# Antibody Fv variants against an MqsA-type zinc finger

The target is a bacterial protein containing an MqsA-type zinc finger domain, and the sequence used may cover only one domain of it.

Target sequence: MKYIDEKCAVCGGQMIEKKVEKLLRGGKNMASVNVTAEVCLHCGERFYSPQIIERFEEIELELEREKTQNFQMVGHAFQIAF

Starting antibody Fv, heavy and light variable domains: VH: QVQLVQSGAEVKKPGSSVKVSCKASGYTFTSYAIHWVRQAPGQGLEWMGWIIIRRGSSQYNEKFKGRVTITADKSTSTAYMELSSLRSEDTAVYYCARMAGVLDYWGQGTTVTVSS VL: DIQMTQSPSSLSASVGDRVTITCKASQNVYSVLAWYQQKPGKAPKSLISSASNLESGVPSRFSGSGSGTDFTLTISSLQPEDFATYFCQQQWFDSLTFGQGTKVEIK

The two are predicted to dock like this:
């Protein structure tokens, strides 16, 4: 684990740097990305760099506009009736 | 000793802006987020937002929708909260506080009065 | 969207009484909840972190309990200096909501 000396902005807990899976949605499409985040060990809050947030926004637009030709398909999603 | 010292009281007109300072001492400023909390006369505490000093990243209560800006100056160990387009209901005491498991150290408060 | 509701809104008690204040969250906040004390004209003072952890310098007559949605602050033997308003704050969601406060008055 890579501990970070800065405390969580939400709860003041101990922070670590790790790779996390982020699910992004745009229109009817979804994508999974693996990114480095700072994660609170106490409350689980995730903090991303401004550059990563900007990239998320770009991907969300690509998903909404169905510009997914270069994305790797990895599986299926299902809608379940309750 | 950890200390947060805020700027003095302000009287403002509706539609103007106020910028409150919060000078930190007695700890490593970049290791803790600073929160801003306000309290209208006779009312409870209202969370306004925070800043991660190291990143310069801020998060705001949506209630203030683009009217609040929280910044910091690492070289002076000072955080700032600016509230724009002031209304009479923004009359309150404004506090800064350090997040370390809880808001463990608070500034003395800054009274902002908004009147015509 | 998370609401924090304290009960009672105010109470009167005598020195030496056991005082219990409750805080209810509209959603699960696990144990990520703090308690503060505020005396008239003063900044709030932290009492309890993580639902039950007593902050440094806080008298042992203060204790916190609970998890999920239901939390309790207890003063085992009320002292004259405990006249104040008490606030809970959830710290699980990124909107760090305070309860409306409980005013404790000495009879």
């Amino acid at each position: 684990m890579k501990y970070i000396d800065e405390k969580c902005a939400v709860c003041g807990g101990q922070m670590i740097e790790k790779k996390v899976e982020k699910l992004l949605r745009g229109g009817k499409n979804m994508a999974s990305v693996n990114v480095t985040a700072e994660v609170c060990l106490h409350c689980g809050e995730r903090f991303y760099s401004p550059q990563i947030i900007e990239r998320f926004e770009e991907i969300e637009l690509e998903l909404e506009r169905e510009k997914t030709q270069n994305f790797q398909m990895v599986g299926h999603a299902f809608q379940i009736a309750f | 000793q950890v200390q947060l010292v805020q700027s003095g009281a302000e009287v403002k007109k509706p539609g103007s802006s106020v910028k409150v300072s919060c000078k930190a001492s007695g700890y490593t400023f970049t290791s803790y987020a600073i929160h801003w909390v306000r309290q209208a006369p006779g009312q409870g505490l209202e969370w306004m937002g925070w800043i991660i000093i190291r990143r310069g990243s801020s998060q705001y209560n949506e209630k203030f929708k683009g009217r609040v800006t929280i910044t910091a100056d690492k070289s002076t160990s000072t955080a700032y909260m600016e509230l724009s387009s002031l209304r009479s209901e923004d009359t309150a005491v404004y506090y800064c506080a350090r997040m370390a498991g809880v808001l463990d150290y608070w500034g003395q408060g800054t009274t902002v009065t908004v009147s015509s | 969207d998370i609401q924090m509701t304290q009960s009672p809104s105010s109470l009167s008690a005598s020195v030496g009484d056991r005082v219990t204040i409750t805080c209810k969250a509209s959603q699960n906040v696990y144990s990520v909840l703090a308690w503060y004390q505020q005396k008239p004209g003063k900044a709030p003072k932290s009492l309890i972190s993580s639902a039950s952890n007593l902050e440094s310098g806080v008298p042992s007559r203060f204790s916190g309990s609970g998890s999920g949605t239901d939390f309790t602050l207890t003063i085992s033997s009320l002292q004259p200096e405990d006249f104040a308003t008490y606030f809970c704050q959830q710290q699980w969601f990124d909107s760090l909501t305070f309860g409306q406060g409980t005013k404790v008055e000495i009879k």

The site is mostly loop, comprising target Ile4 to Gly13, His42, Cys43, Tyr48 and Ser49. Strands contribute Met15, Glu38, Glu45 and Phe47, and a helix contributes Pro50. Numbering runs sequentially along each chain rather than following an antibody scheme.

All structures and binding outcomes here come from computation, and none is a measurement. The starting design, which has no reliably modelled position on the target, is the first running best.

## The heavy-chain loops and CDR-L3

The first variant has lysine in place of heavy Met99 (CDR-H3) and glutamate in place of light Asp94 (CDR-L3), and it ranks worse. It adds a positive charge and lengthens an acid, but neither complex is modelled well enough to explain the result.

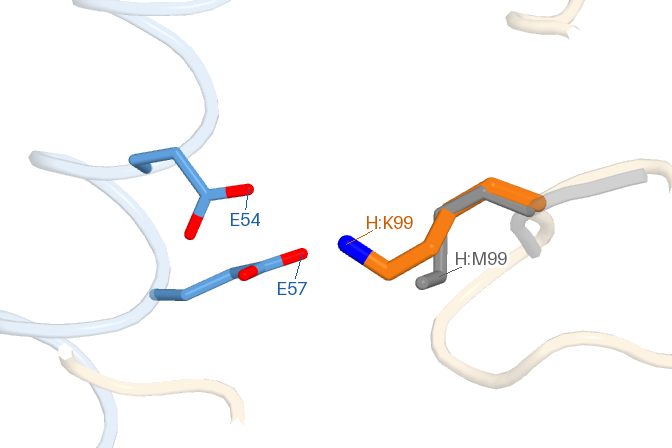
Lysine in place of heavy Met99 near target Glu54 and Glu57, with the old binder laid onto the new pose; close-ups show old side chains gray, new ones orange and target residues blue. Here and below, any dashes link polar atoms that lie close in one sampled model; the text goes by what most predictions agree on, which may be fewer bonds.

Glycine in place of both heavy Tyr32 (CDR-H1) and heavy Ile53 (CDR-H2), with glutamine in place of heavy Arg54 (CDR-H2), is predicted to diminish binding. Two bulky side chains and a charge are removed, and the pose remains uncertain.

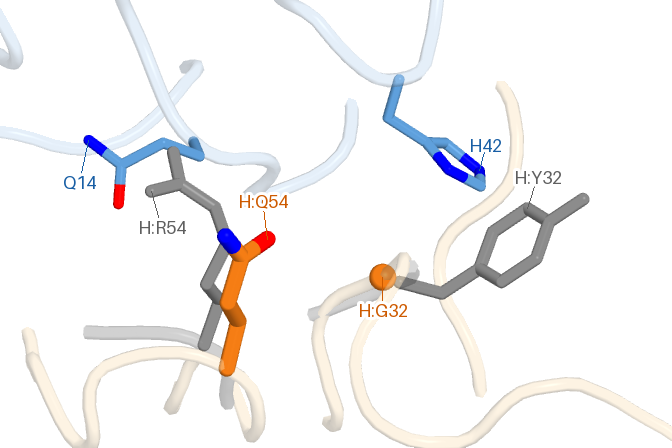
Glutamine in place of heavy Arg54 and glycine in place of heavy Tyr32, with target Gln14 and His42, the old binder overlaid on the new pose.

A variant with threonine in place of heavy Ser31 (CDR-H1) and glycine in place of light Gln91 (CDR-L3) also ranks worse. No dependable contacts are available to say why.

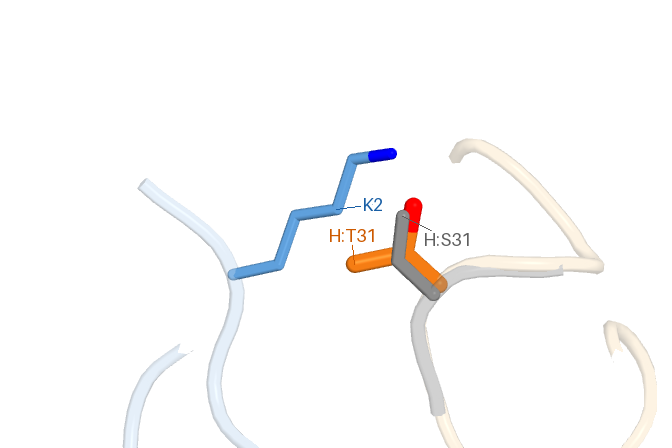
Threonine in place of heavy Ser31 near target Lys2, the old binder overlaid on the new pose.

With glycine in place of heavy Arg55 (CDR-H2), the Fv is predicted to bind more weakly. Its placement is still unresolved, and the starting design remains the running best.

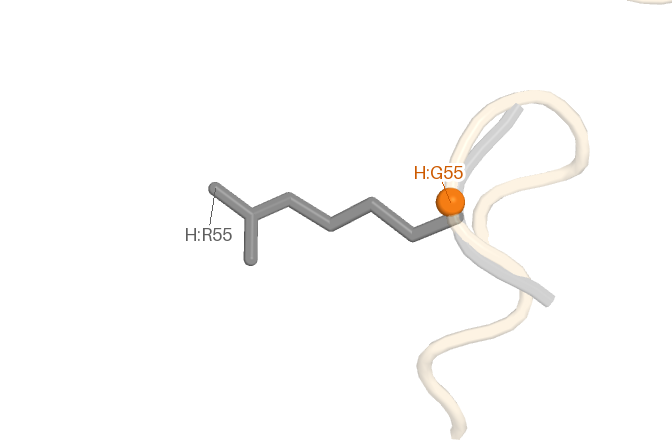
Glycine in place of heavy Arg55, the old binder overlaid on the new pose, with no target residue close enough to draw.

Tyrosine in place of both heavy Ser31 and heavy Arg55, with valine in place of heavy Met99, is predicted to boost binding. A well-defined complex now appears. Heavy Tyr31 lies against target Asp5 and hydrogen-bonds to it, while its backbone pairs with that of target Lys7. Heavy Tyr55 hydrogen-bonds to target Glu38 and rests on Tyr48, Ser49 and Pro50. Heavy Val99 fits against target Ala9, Cys11 and Gly12. Tyrosine plausibly suits these spots by offering both a flat ring and a hydroxyl for an acid, though no single replacement can be credited. All three enter the running best.

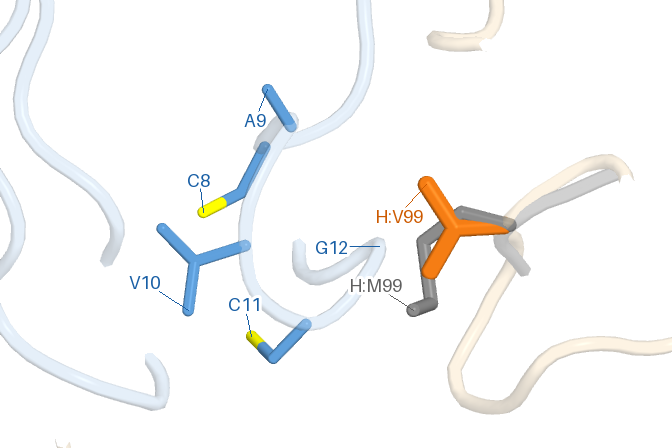
Valine in place of heavy Met99, with target Cys8 to Gly12.

## Around target Ala9, Cys11 and Cys43

Proline in place of heavy Ala100 (CDR-H3) ranks far worse. The alanine only grazes target Gly12, yet the variant has no dependable pose. Proline's restricted backbone may distort the loop.

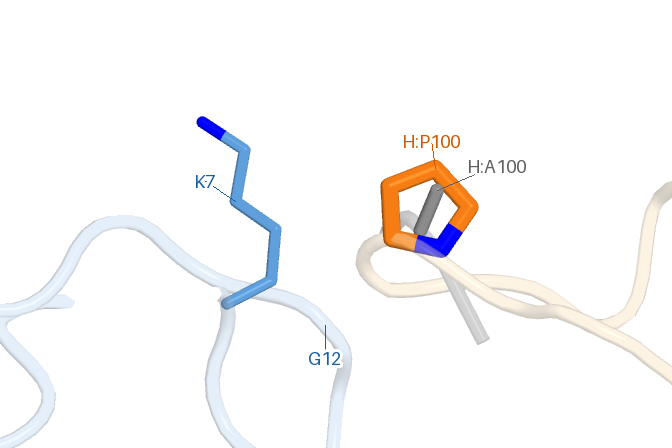
Proline in place of heavy Ala100, overlaid on the earlier pose, with target Lys7 and Gly12.

Valine in place of heavy Ile52 (CDR-H2), paired with isoleucine in place of light Val32 (CDR-L1), is predicted to diminish binding greatly. Heavy Ile52 had met target Ala9 and Phe47, and light Val32 had met target His42. The pose becomes uncertain, perhaps through lost coverage at the first position or crowding at the second.

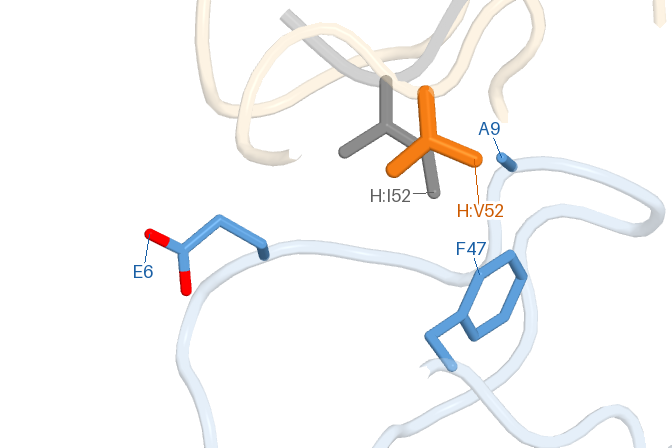
Valine in place of heavy Ile52, with target Glu6, Ala9 and Phe47.

With histidine in place of light Trp92 (CDR-L3), the Fv is predicted to bind more tightly, and this becomes the running best. Tryptophan lay against target Cys43, whereas the smaller ring only brushes Val10 and Cys43. Elsewhere, heavy Tyr31 gains contact with target Glu6, and heavy Arg54 loses its salt bridge to that residue. These mixed shifts do not clearly explain the gain.

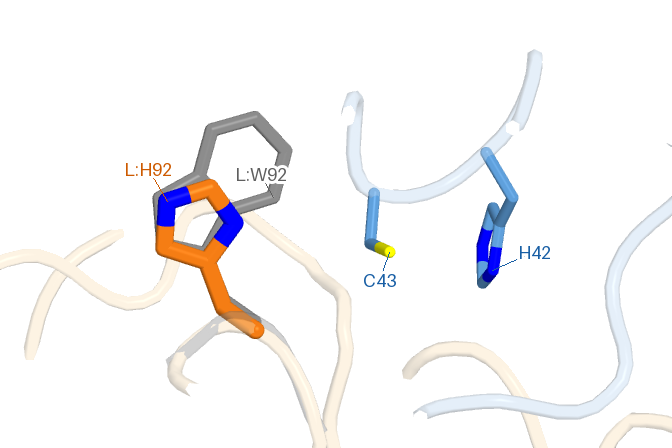
Histidine in place of light Trp92, with target His42 and Cys43.

Lysine in place of heavy Ala33 (CDR-H1) ranks far worse. Alanine sits directly against target Ala9, and the variant cannot be placed reliably. A long, charged side chain probably has no room there.

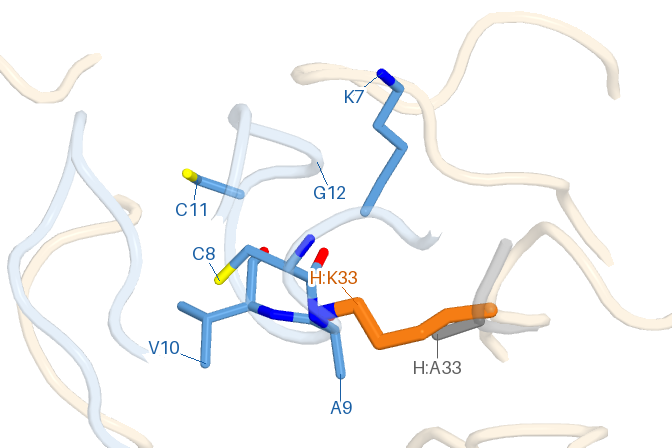
Lysine in place of heavy Ala33, overlaid on the earlier pose, with target Lys7 to Gly12.

Leucine in place of light Gln91 is predicted to boost binding and joins the running best. Both residues contact target Cys11, and light His92 now settles against target Cys43. A nonpolar side chain may suit the cysteine sulfur better than an amide does.

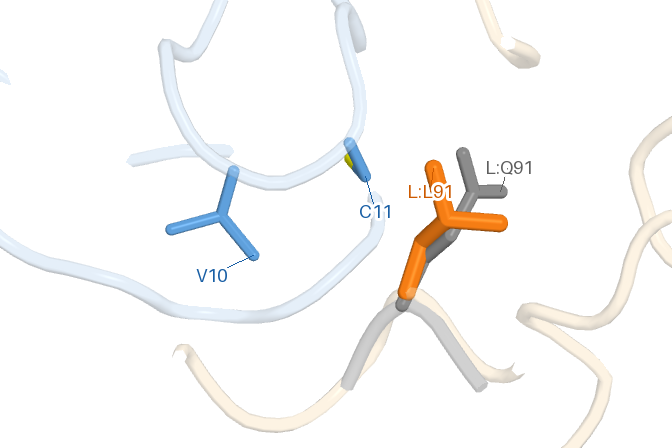
Leucine in place of light Gln91, with target Val10 and Cys11.

## Around target Asp5, Glu38 and Pro50

Restoring arginine in place of heavy Tyr55 is predicted to make the Fv bind far more weakly. Arginine forms a salt bridge with target Glu38 and a hydrogen bond to the Tyr48 backbone, but gives up the ring's close fit against Glu38, Ser49 and Pro50. Heavy Tyr31 also loses contact with target Glu6. Charge pairing apparently cannot make up for the lost packing.

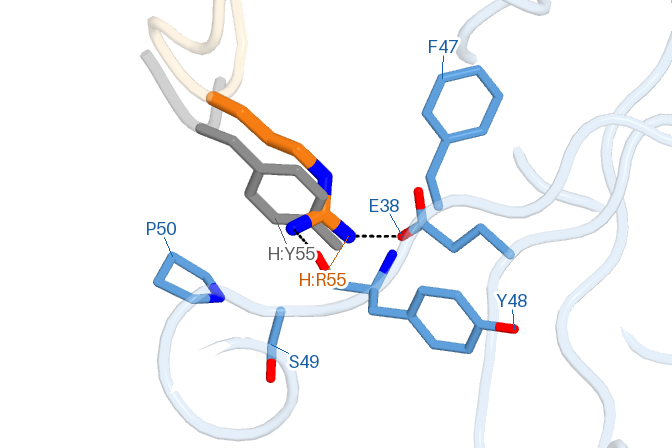
Arginine in place of heavy Tyr55, with target Glu38 and Phe47 to Pro50.

Leucine in place of heavy Tyr31, with phenylalanine in place of light Leu96 (CDR-L3), ranks far worse. No reliable pose remains. Leucine has no hydroxyl for target Asp5, and phenylalanine may crowd target Val10, which light Leu96 had touched. Either could be responsible.

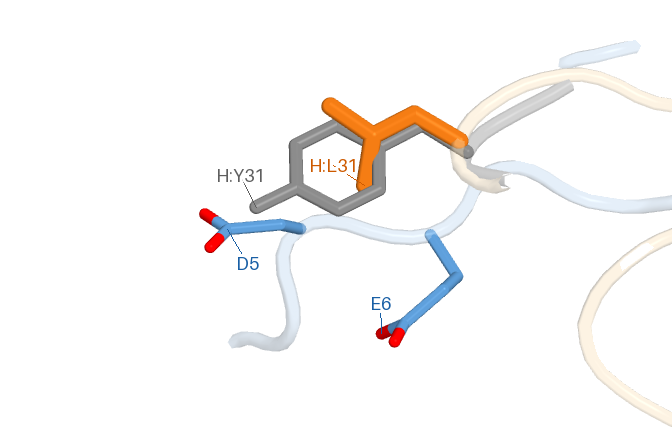
Leucine in place of heavy Tyr31, overlaid on the earlier pose, with target Asp5 and Glu6.

Isoleucine in place of heavy Tyr55 is predicted to diminish binding sharply, and the model no longer settles on a pose. With neither a ring for target Ser49 and Pro50 nor a donor for Glu38, hydrophobic character alone seems insufficient.

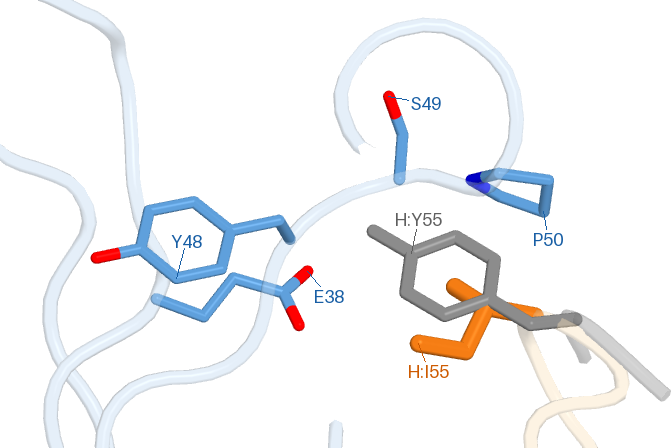
Isoleucine in place of heavy Tyr55, overlaid on the earlier pose, with target Glu38 and Tyr48 to Pro50.

A variant with histidine in place of heavy Tyr31 and phenylalanine in place of heavy Tyr55 ranks worse. Histidine still touches target Asp5 and keeps the backbone bond to Lys7, while phenylalanine covers target Tyr48 to Pro50. The hydrogen bonds to target Asp5 and Glu38 both disappear, suggesting that at least one tyrosine hydroxyl matters.

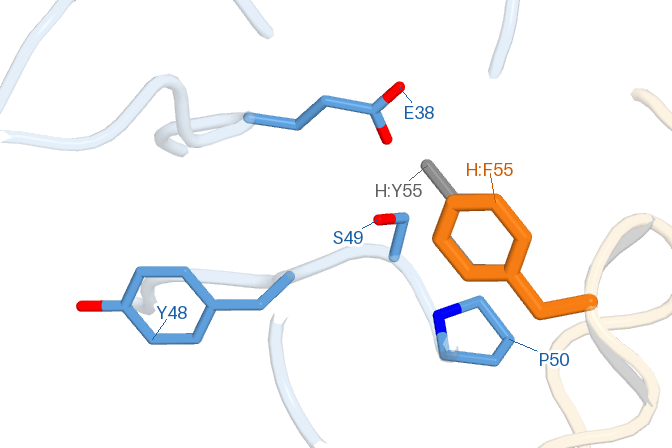
Phenylalanine in place of heavy Tyr55, with target Glu38 and Tyr48 to Pro50.

With serine in place of heavy Tyr31, arginine in place of heavy Tyr55 and glutamate in place of light Asp94, the Fv is predicted to bind far more weakly. Serine retains only the backbone bond to target Lys7, and arginine only pairs with target Glu38. Light Glu94 touches target Glu45, keeping the like-charge pairing that aspartate had. Losing both rings is a likely cause, and the running best is unchanged.

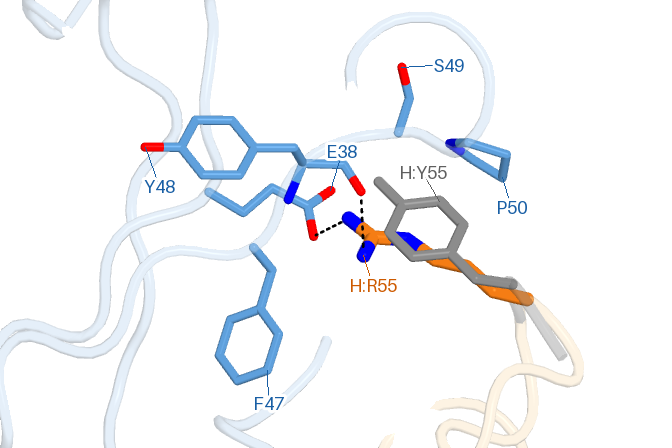
Arginine in place of heavy Tyr55, shown beside target Glu38 and Phe47 to Pro50.

## Around target Glu6, Phe47 and Gly12

Lysine in place of heavy Arg54, with asparagine in place of both heavy Ala100 and light Asp94, ranks better. Arginine touched target Glu6 but formed a salt bridge only with Glu38, whereas lysine bridges both. Heavy Asn100 stays peripheral, skimming target Lys7, Cys11 and Gly12. Light Asn94 removes the negative charge beside target Glu45 and meets Val10. Better charge matching may explain the result, and all three are carried forward.

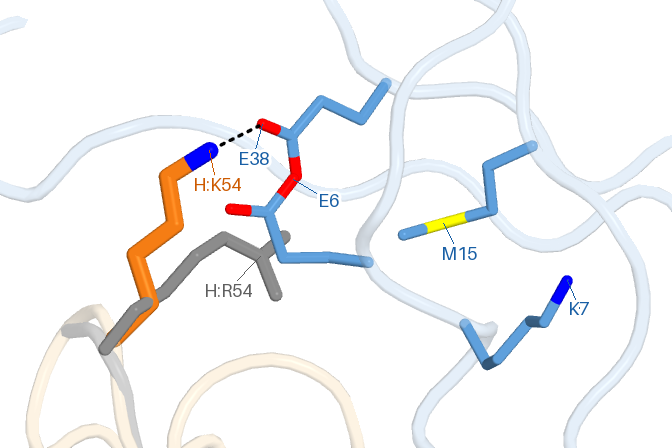
Lysine in place of heavy Arg54, with target Glu6, Lys7, Met15 and Glu38.

Tyrosine in place of heavy Ile52, together with phenylalanine in place of light His92, is predicted to boost binding. The tyrosine keeps isoleucine's contacts with target Ala9 and Phe47, reaches Glu6 and Met15, and hydrogen-bonds to Glu38. Light Phe92 rests on target Cys43, as histidine did. Heavy Lys54 also closes against target Glu38, and heavy Tyr55 against Phe47. The fuller packing may account for the gain, but the two replacements are not separated. Both enter the running best.

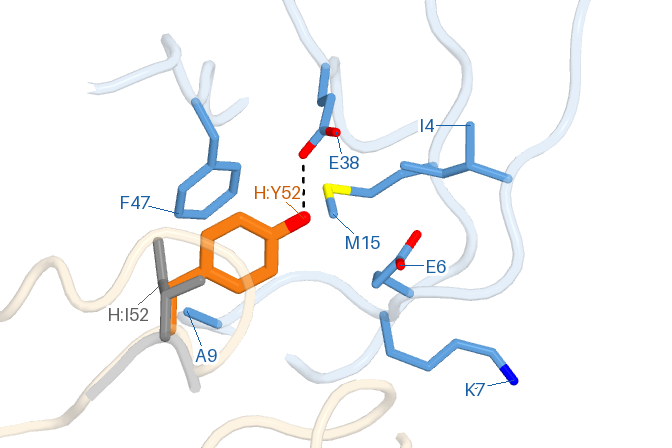
Tyrosine in place of heavy Ile52, with target Glu6, Ala9, Met15, Glu38 and Phe47 among the residues drawn.

Arginine in place of both heavy His35 (CDR-H1) and heavy Tyr55, with aspartate in place of heavy Gly101 (CDR-H3), ranks far worse, and the pose becomes unreliable. Heavy His35 had hydrogen-bonded to the backbone of target Ala9, and heavy Gly101 had paired with the backbones of target Cys11 and Gly12. Larger, charged residues may disrupt these close approaches, although arginine at heavy 55 is already very costly alone.

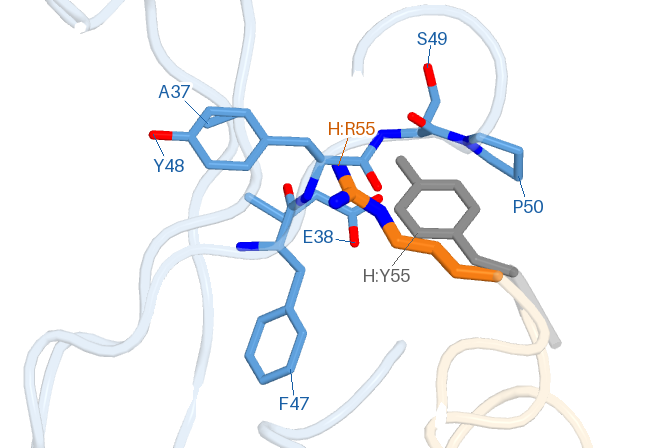
Arginine in place of heavy Tyr55, overlaid on the earlier pose, with target Ala37, Glu38 and Phe47 to Pro50.

## The whole interface

The best design overall is the variant that introduces heavy Tyr52 and light Phe92. It ranks far better than the start and has a confidently predicted interface.

Final sequences: VH: QVQLVQSGAEVKKPGSSVKVSCKASGYTFTYYAIHWVRQAPGQGLEWMGWIYIKYGSSQYNEKFKGRVTITADKSTSTAYMELSSLRSEDTAVYYCARVNGVLDYWGQGTTVTVSS VL: DIQMTQSPSSLSASVGDRVTITCKASQNVYSVLAWYQQKPGKAPKSLISSASNLESGVPSRFSGSGSGTDFTLTISSLQPEDFATYFCQQLFFNSLTFGQGTKVEIK

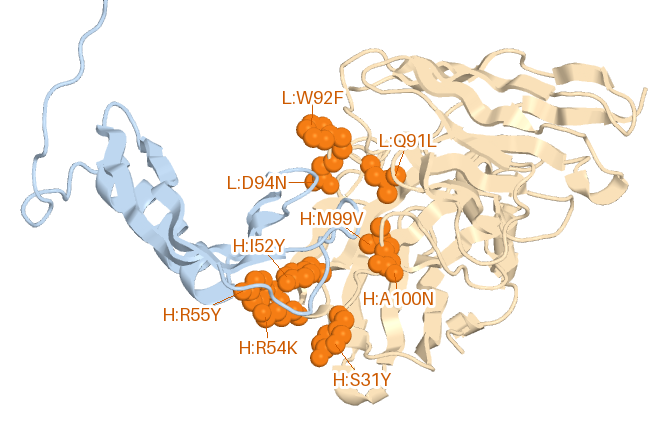
The final complex, with the target pale blue, the binder pale orange and side chains that differ from the start as orange spheres.

The predictions favor tyrosines at heavy 31, 52 and 55, whose rings cover the target while their hydroxyls reach its Asp5 or Glu38. Heavy 55 has the strongest support, since it is tested alone. Lysine at heavy 54, between target Glu6 and Glu38, and neutral asparagine at light 94 suit the acidic surroundings, although they are only tested together.

Around target Ala9 to Gly12, the predictions favor compact or nonpolar residues: heavy Ala33 and Val99, and light Leu91 and Leu96. Heavy His35 and Gly101 supply hydrogen bonds to the target backbone. Heavy Trp50 covers target Ala9, Val10 and Phe47, and heavy Tyr32 meets target Lys7. At light 92, beside target Cys43, the higher-ranking designs carry a ring smaller than tryptophan.

The predictions disfavor lysine at heavy 33, proline at heavy 100, and trading the heavy 55 tyrosine for arginine or isoleucine. With less certainty, they also argue against losing the heavy 31 tyrosine or placing an acid beside target Glu45.